The binder covers an exposed stretch of β-strand on an HNH endonuclease from Mycobacteriaceae. This surface offers backbone groups for pairing with another strand, a tryptophan to pack against, and a run of charged side chains. The binder is a minibinder of 85 residues.

Target sequence: MIRREQQGRQELRKAQRTAAAEIASERGSYRPPRRNACRERSWESAADDANTVRLENRTWHLGKHLTEFVINAQVLTAEGWRTIEYVDCCHGSCHHHPQNGADPRHIARLDAIQDVTEAFRLAQDLMYERLRIIRR

Starting binder sequence: MKVALLKPIGENKSKMEIIEVSSLEEAKEIARKYGLALMILKIGDKKVYYIGDPNQPIMVIDGKDKAAFFYNDEEFEEYIIEVLK

Here is the predicted structure of the unmutated complex.
């Protein structure tokens, strides 16, 4: 009799739907336009007086709207600046990628283009805090 | 090389100075002195440099006798490109 096997498959499908719903709740519906359709800005923010630790900021705009960003925390080495931690946006979510190889940390859900600006402010605050830890 | 130095003087308003620098590194040092950043704009195949506050939209540049007004960042960017030609 196969009813118990069918019941087990139903429970598995139910668990899969629950996991998919949880992932969907962390990711918003916003998708950025292609970067080559946007205006790019970049600049550096020094975190120390000697300019050996910094943020490298890259932003993309379409019209008045911030559409995407990347923030790289960088340290100066003998071979130049090296990115050690970063924040980016991926598929309706903004994540911090820590140096220690830990899983990316969720910062913000992005459902509409106007959410990107607030996510950028949150990401900047996070990355300045990370730089204080790294600079020690 | 020529770089526009945009010193904030109010909400969304800056005063512009055109300065001559020998390198991008000199421009970055000047920017840090004023608590500002060297901004790199990439618009198509054009690349333009100015010193300003990365967190301040610029709607007004106050000149000697006249101010320049912008409705958006695109107008500001076109203005800076033209000024630095």
């Amino acid at each position: 009799m196969i009813r118990r096997e069918q019941q087990g498959r139903q429970e598995l499908r139910k668990a899969q739907r629950t996991a998919a719903a949880e992932i969907a709740s962390e990711r918003g519906s916003y998708r950025p336009p292609r970067r080559n359709a946007c205006r790019e800005r970049s600049w550096e923010s020094a975190a120390d007086d000697a300019n050996t630790v910094r943020l490298e900021n890259r932003t993309w705009h379409l019209g008045k709207h911030l559409t995407e960003f990347v923030i790289n925390a960088q340290v100066l080495t003998a071979e130049g600046w090296r990115t050690i931690e970063y924040v980016d946006c991926c598929h309706g979510s903004c994540h911090h990628h820590p140096q220690n190889g830990a899983d990316p940390r969720h910062i913000a859900r992005l459902d509409a283009i106007q959410d990107v600006t607030e996510a950028f402010r949150l990401a900047q605050d996070l990355m300045y805090e990370r730089l204080r830890i790294i600079r020690r | 090389m020529k770089v526009a130095l945009l010193k904030p003087i109010g909400e969304n308003k800056s005063k512009m100075e055109i300065i001559e620098v020998s390198s991008l590194e000199e421009a970055k040092e000047i920017a840090r002195k004023y608590g500002l950043a060297l901004m790199i704009l990439k618009i198509g195949d054009k690349k333009v440099y100015y010193i300003g506050d990365p967190n301040q939209p610029i709607m007004v540049i106050d000149g000697k006798d006249k101010a320049a007004f912008f409705y958006n960042d695109e107008e500001f960017e076109e203005y800076i490109i033209e000024v630095l030609k």

In the starting design, the binder's third strand pairs with the target strand, with backbone hydrogen bonds from Ile40 to target Ser42 and from Lys42 to target Glu40. Binder Ala37, Met39 and Pro54 gather around target Trp43, and Leu41 rests against target Arg41. On the binder's second helix, Asp73 forms a salt bridge with target Arg41, Glu74 with Arg39, and Glu77 with both. Lys28, on the first helix, pairs with target Glu44 but also lies near the like charge of target Arg54.

Every structure and outcome described here comes from computational prediction, and none from an assay. Each step edits the parent, the best design up to that point, and is compared with it.

E74I is likely a wash. On the second helix, isoleucine gives up the salt bridge that Glu74 makes with target Arg39, but still packs against that arginine and also reaches target Gly63. Binder Glu77 stops packing against Arg39. The charge at position 74 seems dispensable, or else the new contact offsets its loss. The parent is unchanged.

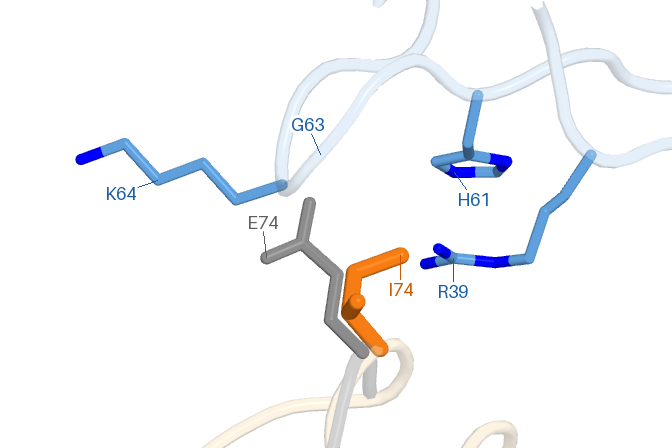
E74I near target Arg39, His61, Gly63 and Lys64, with the old binder laid onto the new pose, the old side chain in gray, the new one in orange and target residues in blue. The close-ups each come from a single predicted structure, whose polar contacts are dashed; the text goes by what most predictions agree on, which may be fewer bonds.

The A37Q variant's affinity probably stays level with the parent's. Glutamine lies against target Trp43, as alanine does. Further along the third strand, binder Ile43 gains contact with target Arg39 while Leu41 loses its packing on target Arg41. The longer side chain brings no evident benefit and is not kept.

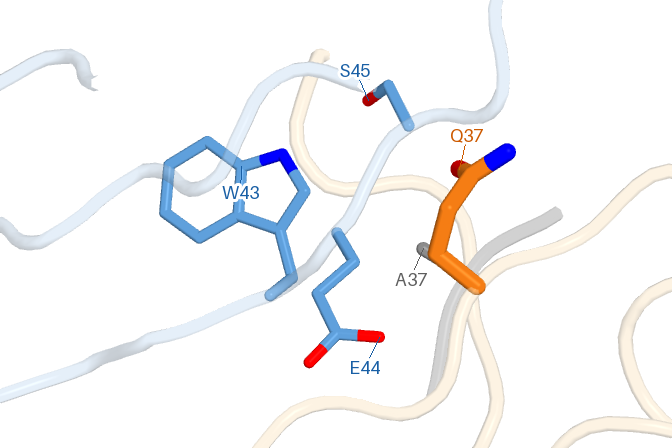
A37Q beside target Trp43, Glu44 and Ser45.

With E74Q, the binder is predicted to hold the target just as tightly. Glutamine keeps the shape of glutamate and its packing on target Arg39, but cannot form the salt bridge. This is a cleaner test of charge than isoleucine, and it too suggests that the ion pair adds little. Glu74 stays.

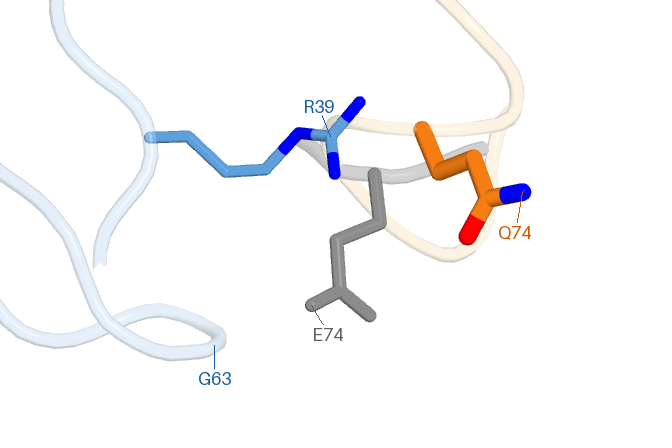
E74Q with target Arg39 and Gly63.

Where E77L is made, the predicted affinity climbs sharply. Glu77 packs on target Arg39 and bridges to both Arg39 and Arg41, whereas leucine makes no persistent contact with the target. Other binder residues take up Arg39: Ile43 packs against it, and Asp73 gains both packing and a salt bridge. Leu41 loosens from target Arg41. Since leucine itself adds no contact, the gain may come from removing a glutamate that holds the interface in a less favorable arrangement. This variant becomes the parent.

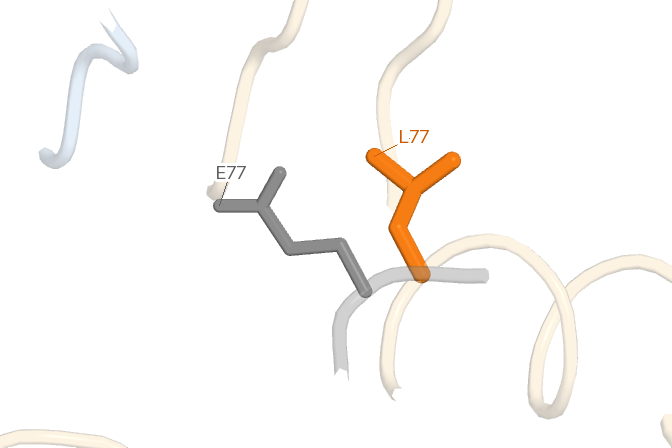
E77L, with the old binder laid onto the new pose and no target residue near enough to be drawn.

I43W is likely a setback. Both isoleucine and tryptophan pack against target Arg39 from the third strand, so the contacts do not explain the decline. The large indole may fit less well than a compact, β-branched side chain, and Ile43 is retained.

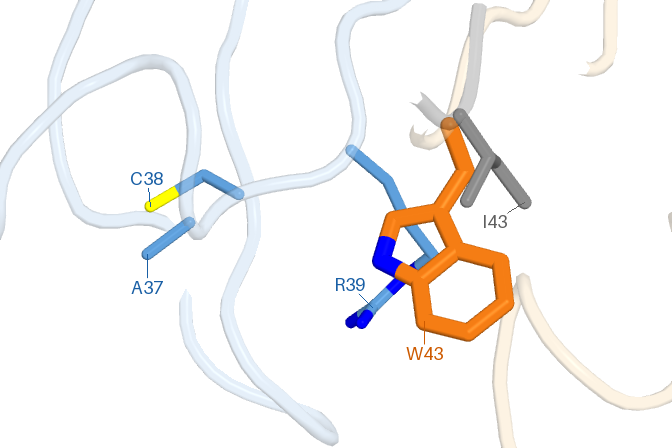
I43W beside target Ala37, Cys38 and Arg39.

The L38M variant's affinity probably matches the parent's. Leucine at this third-strand position only grazes target Ser42 and Trp43, and methionine does the same. One flexible hydrophobic side chain seems to serve as well as the other, and the edit is not carried forward.

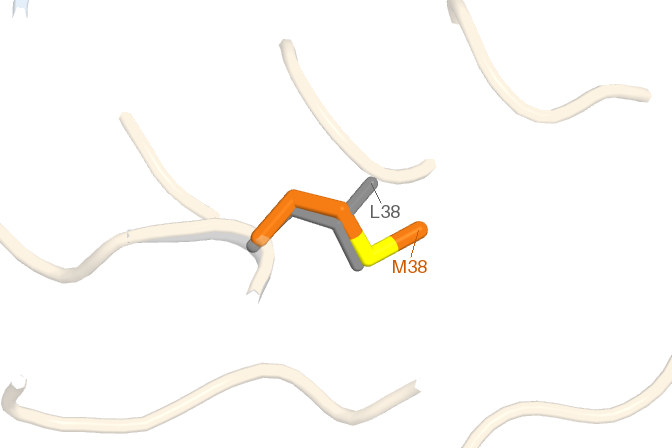
L38M, with no target residue within drawing range.

With A37R, the modelled binder grips the target far less tightly. Arginine keeps the packing on target Trp43 and adds hydrogen bonds to the backbone of target Glu44 and to target Ser45. These bonds may not repay the cost of ordering a long, charged side chain and stripping away its water. Ala37 remains.

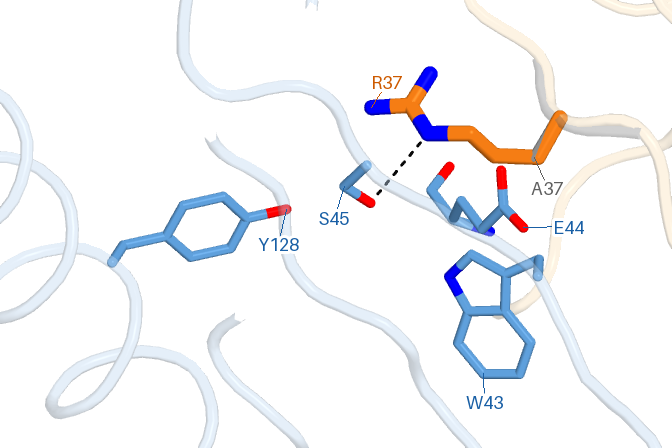
A37R among target Trp43, Glu44, Ser45 and Tyr128.

Where A37I is made, the computed affinity drops steeply. Isoleucine still packs on target Trp43, binder Gln56 gains a hydrogen bond involving backbone with target Arg41, and binder Lys28 no longer lies close to target Arg54. None of this looks harmful, but the distant changes hint that the added bulk shifts how the binder sits. The edit is discarded.

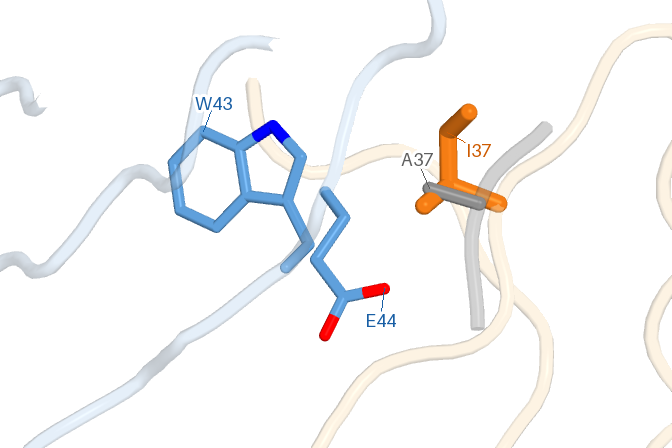
A37I next to target Trp43 and Glu44.

I40K is likely neutral. The hydrogen bond to target Ser42 runs between backbones, so it survives the exchange of a hydrophobic side chain for a charged one. Binder Lys42 loses its packing on target Glu40 at no apparent cost, and the parent stands.

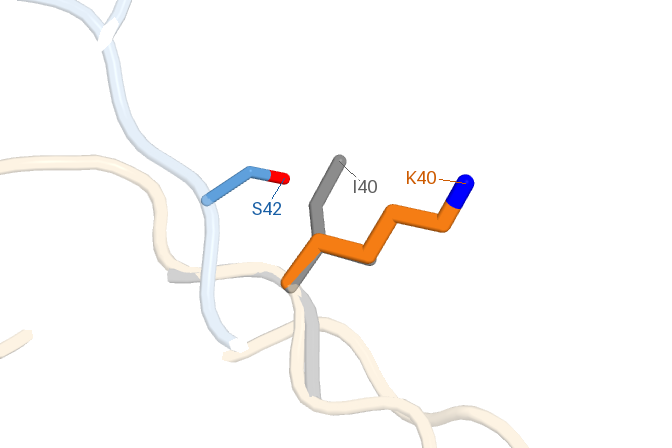
I40K opposite target Ser42.

The L38I variant's affinity probably sinks below the parent's. Isoleucine, like leucine, only brushes target Ser42 and Trp43, but binder Lys28 loses its salt bridge with target Glu44, along with its proximity to Arg54. As methionine is tolerated here, branching close to the backbone may be what disturbs the binder's own packing and displaces Lys28. Leu38 is kept.

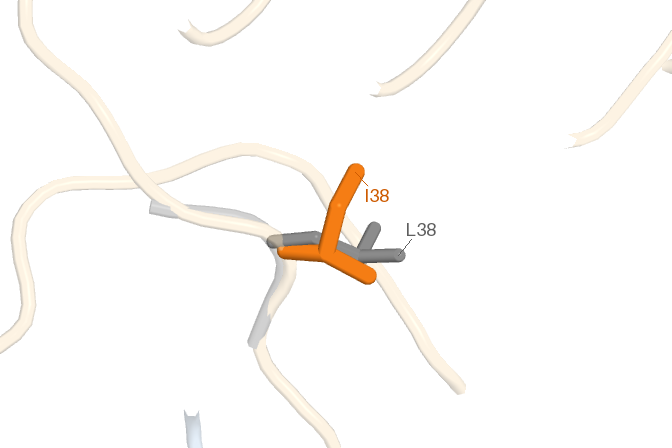
L38I, with no target residue close enough to show.

With A37M, the binder is expected to bind much more weakly. Methionine packs on target Trp43 and brings the same distant changes as isoleucine: binder Gln56 bonds to target Arg41, and Lys28 parts from target Arg54. Charged, branched and flexible replacements all fare badly in this parent, which suggests limited room. Size cannot be a universal explanation, however, because glutamine is tolerated in the starting design, where Glu77 is still present. Alanine stays.

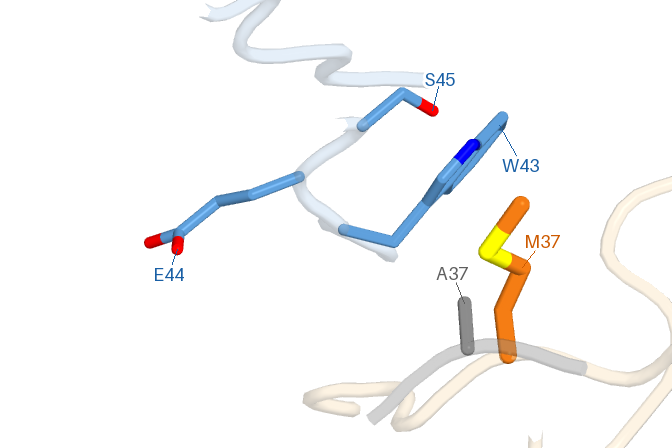
A37M alongside target Trp43, Glu44 and Ser45.

Where L41V is made, the predicted affinity slips. In the parent, Leu41 on the third strand only skims target Arg39, Glu40 and Arg41. Valine packs on Arg41, and binder Pro54 gains a backbone hydrogen bond to it. However, binder Asp73 loses its salt bridge to that arginine, and Lys42 no longer packs on target Glu40. The shorter side chain seems to rearrange the partners of Arg41 for the worse, and it is not adopted.

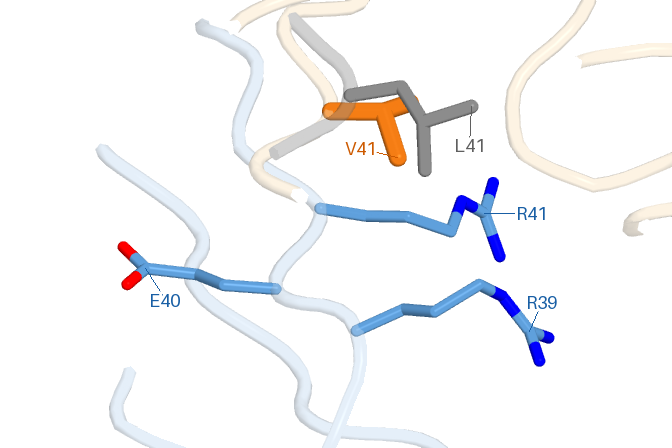
L41V facing target Arg39, Glu40 and Arg41.

I58V likely makes little difference. Ile58, in a binder loop, packs against target Arg41, and the smaller valine has no lasting contact there. Binder Leu41 now packs on the arginine and Pro57 forms a backbone hydrogen bond with it, which may make up for the loss. The parent keeps Ile58.

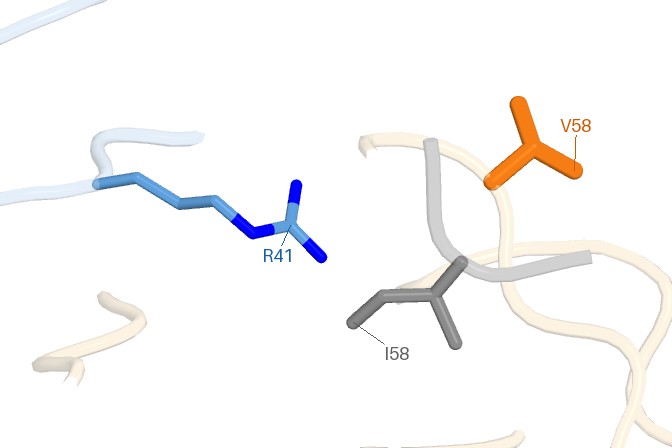
I58V near target Arg41.

The M39G variant's affinity probably falls far below the parent's. From the third strand, Met39 packs against both target Arg41 and Trp43, two side chains on the same face of the target strand. Glycine leaves only slight contact with Ser42 and Trp43, and a new hydrogen bond between binder Gln56 and target Arg41 evidently does not compensate. The edit probably opens a gap in the interface and may also loosen the strand. Met39 is retained.

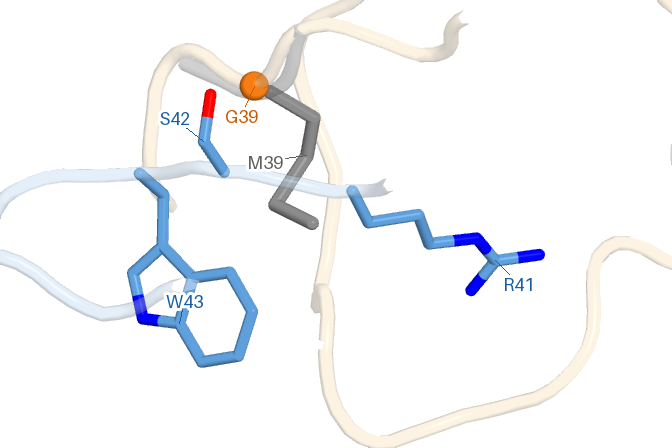
M39G across from target Arg41, Ser42 and Trp43.

With L77D, the binder is predicted to bind the target more tightly. Where leucine has no stable contact, aspartate packs on target Arg39 and forms salt bridges with both Arg39 and Arg41. Binder Asp73 releases Arg39, Glu74 gains contact with target Gly63, and Lys42 stops packing on target Glu40. Aspartate thus makes the same kinds of contact as the original glutamate, with one methylene fewer. Negative charge seems to suit this site, provided that a shorter side chain presents it. This variant is the new parent.

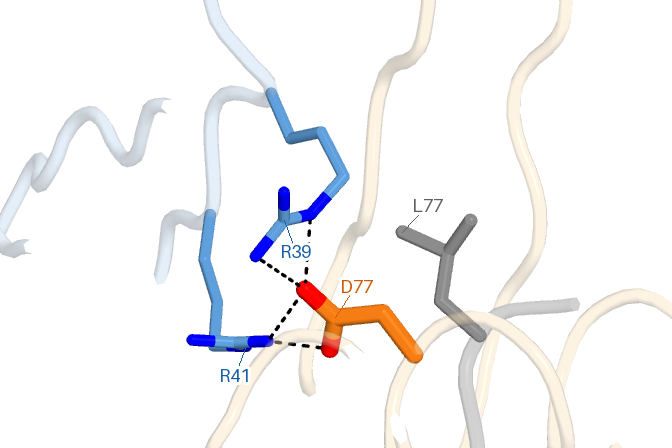
L77D with target Arg39 and Arg41, the old binder laid onto the new pose.

Where D53Q is made, the computed affinity is preserved. Neither residue at this loop position has a sustained contact with the target. Binder Lys42 gains packing and a salt bridge with target Glu40, but with no apparent benefit, so Asp53 stays.

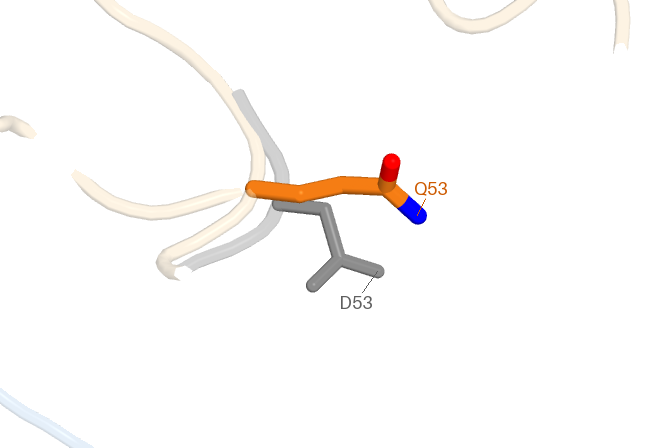
D53Q, with no target residue near enough to appear.

I40E is likely another wash. Glutamate keeps the backbone pairing with target Ser42 and adds a further hydrogen bond to it. With isoleucine, lysine and glutamate each tolerated, position 40 seems to contribute mainly through its backbone. The edit is not kept.

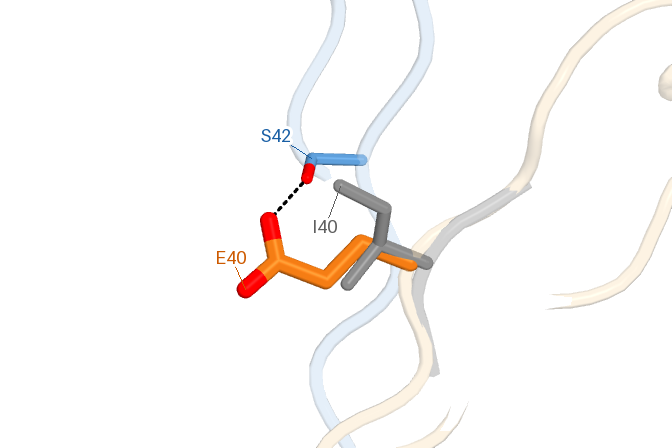
I40E beside target Ser42.

The K42Y variant's affinity probably sinks well beneath the parent's. Tyrosine preserves the backbone bond to target Glu40, packs on Glu40, Arg41 and Ser42, and hydrogen-bonds to Ser42. Around it, the interface reorganizes. Target Arg41 gains binder Leu41, Gln56 and Asp73 as contacts, but loses the packing of Met39 and a hydrogen bond from Tyr50, while binder Ile43 leaves target Arg39. The ring appears to win its contacts at the expense of more useful ones, and Lys42 remains.

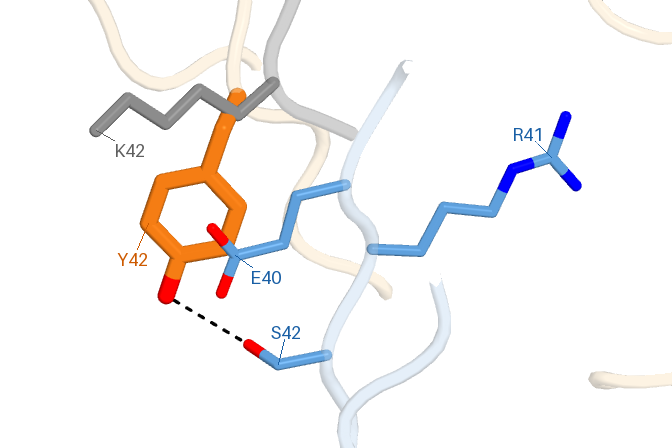
K42Y against target Glu40, Arg41 and Ser42.

With L41Y, the binder is expected to hold the target much less tightly. Tyrosine replaces the glancing contacts of leucine with direct packing on target Arg39 and Arg41. No contact is lost elsewhere, so the cause is uncertain, though the ring may crowd the arginines that binder Asp77 engages. With valine also unfavorable in the earlier parent, leucine seems the best fit of the three, and it is kept.

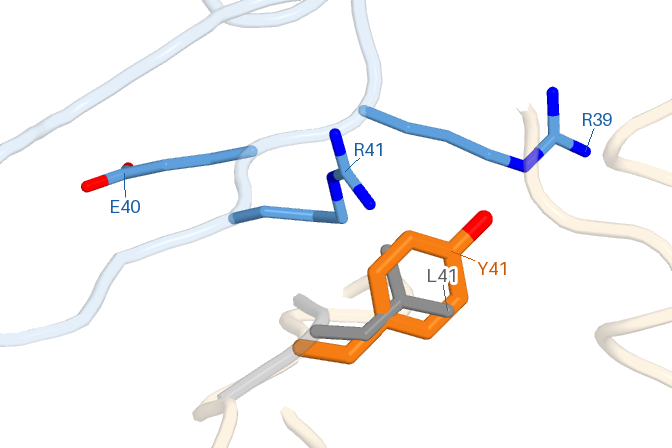
L41Y with target Arg39, Glu40 and Arg41.

The best design overall is the parent produced by E77L and then L77D, which differs from the start only by E77D. It is predicted to bind far better than the starting design, and its interface is modelled with confidence.

Final binder sequence: MKVALLKPIGENKSKMEIIEVSSLEEAKEIARKYGLALMILKIGDKKVYYIGDPNQPIMVIDGKDKAAFFYNDEEFDEYIIEVLK

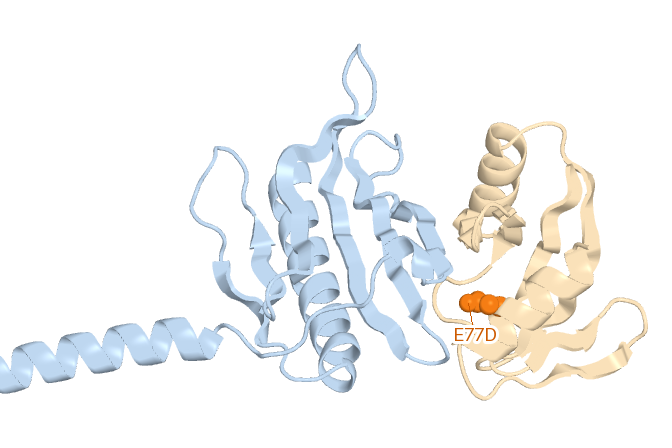
The whole final complex, with the target in pale blue, the binder in pale orange and the side chain that differs from the start as orange spheres.

On this target, the predictions favor a binder that pairs its backbone with target Glu40 and Ser42 and fits closely around Arg39, Arg41 and Trp43. Binder position 77 does best with a short acidic side chain that reaches both arginines. Met39 supplies hydrophobic packing across target Arg41 and Trp43, with the small Ala37 and Pro54 also lying against the tryptophan. Ile43 suits target Arg39, and leucine is preferred at 41 despite its light contact. In the final model, Tyr50 also hydrogen-bonds to target Arg41, Lys28 pairs with target Glu44, and Asn72, Asp73 and Glu74 extend the interface to target Lys64, His61 and Gly63, respectively.

Binder positions 40, 53, 58 and 74 tolerate the replacements tried, without predicted gain. The predictions disfavor glutamate at 77, glycine at 39, isoleucine at 38, valine at 41, arginine, isoleucine or methionine at 37, and aromatic rings at 41, 42 and 43. Several of these add contacts and still fare worse, so the modelled interface appears to reward side chains that fit the existing strand pairing more than those that simply touch more of the target.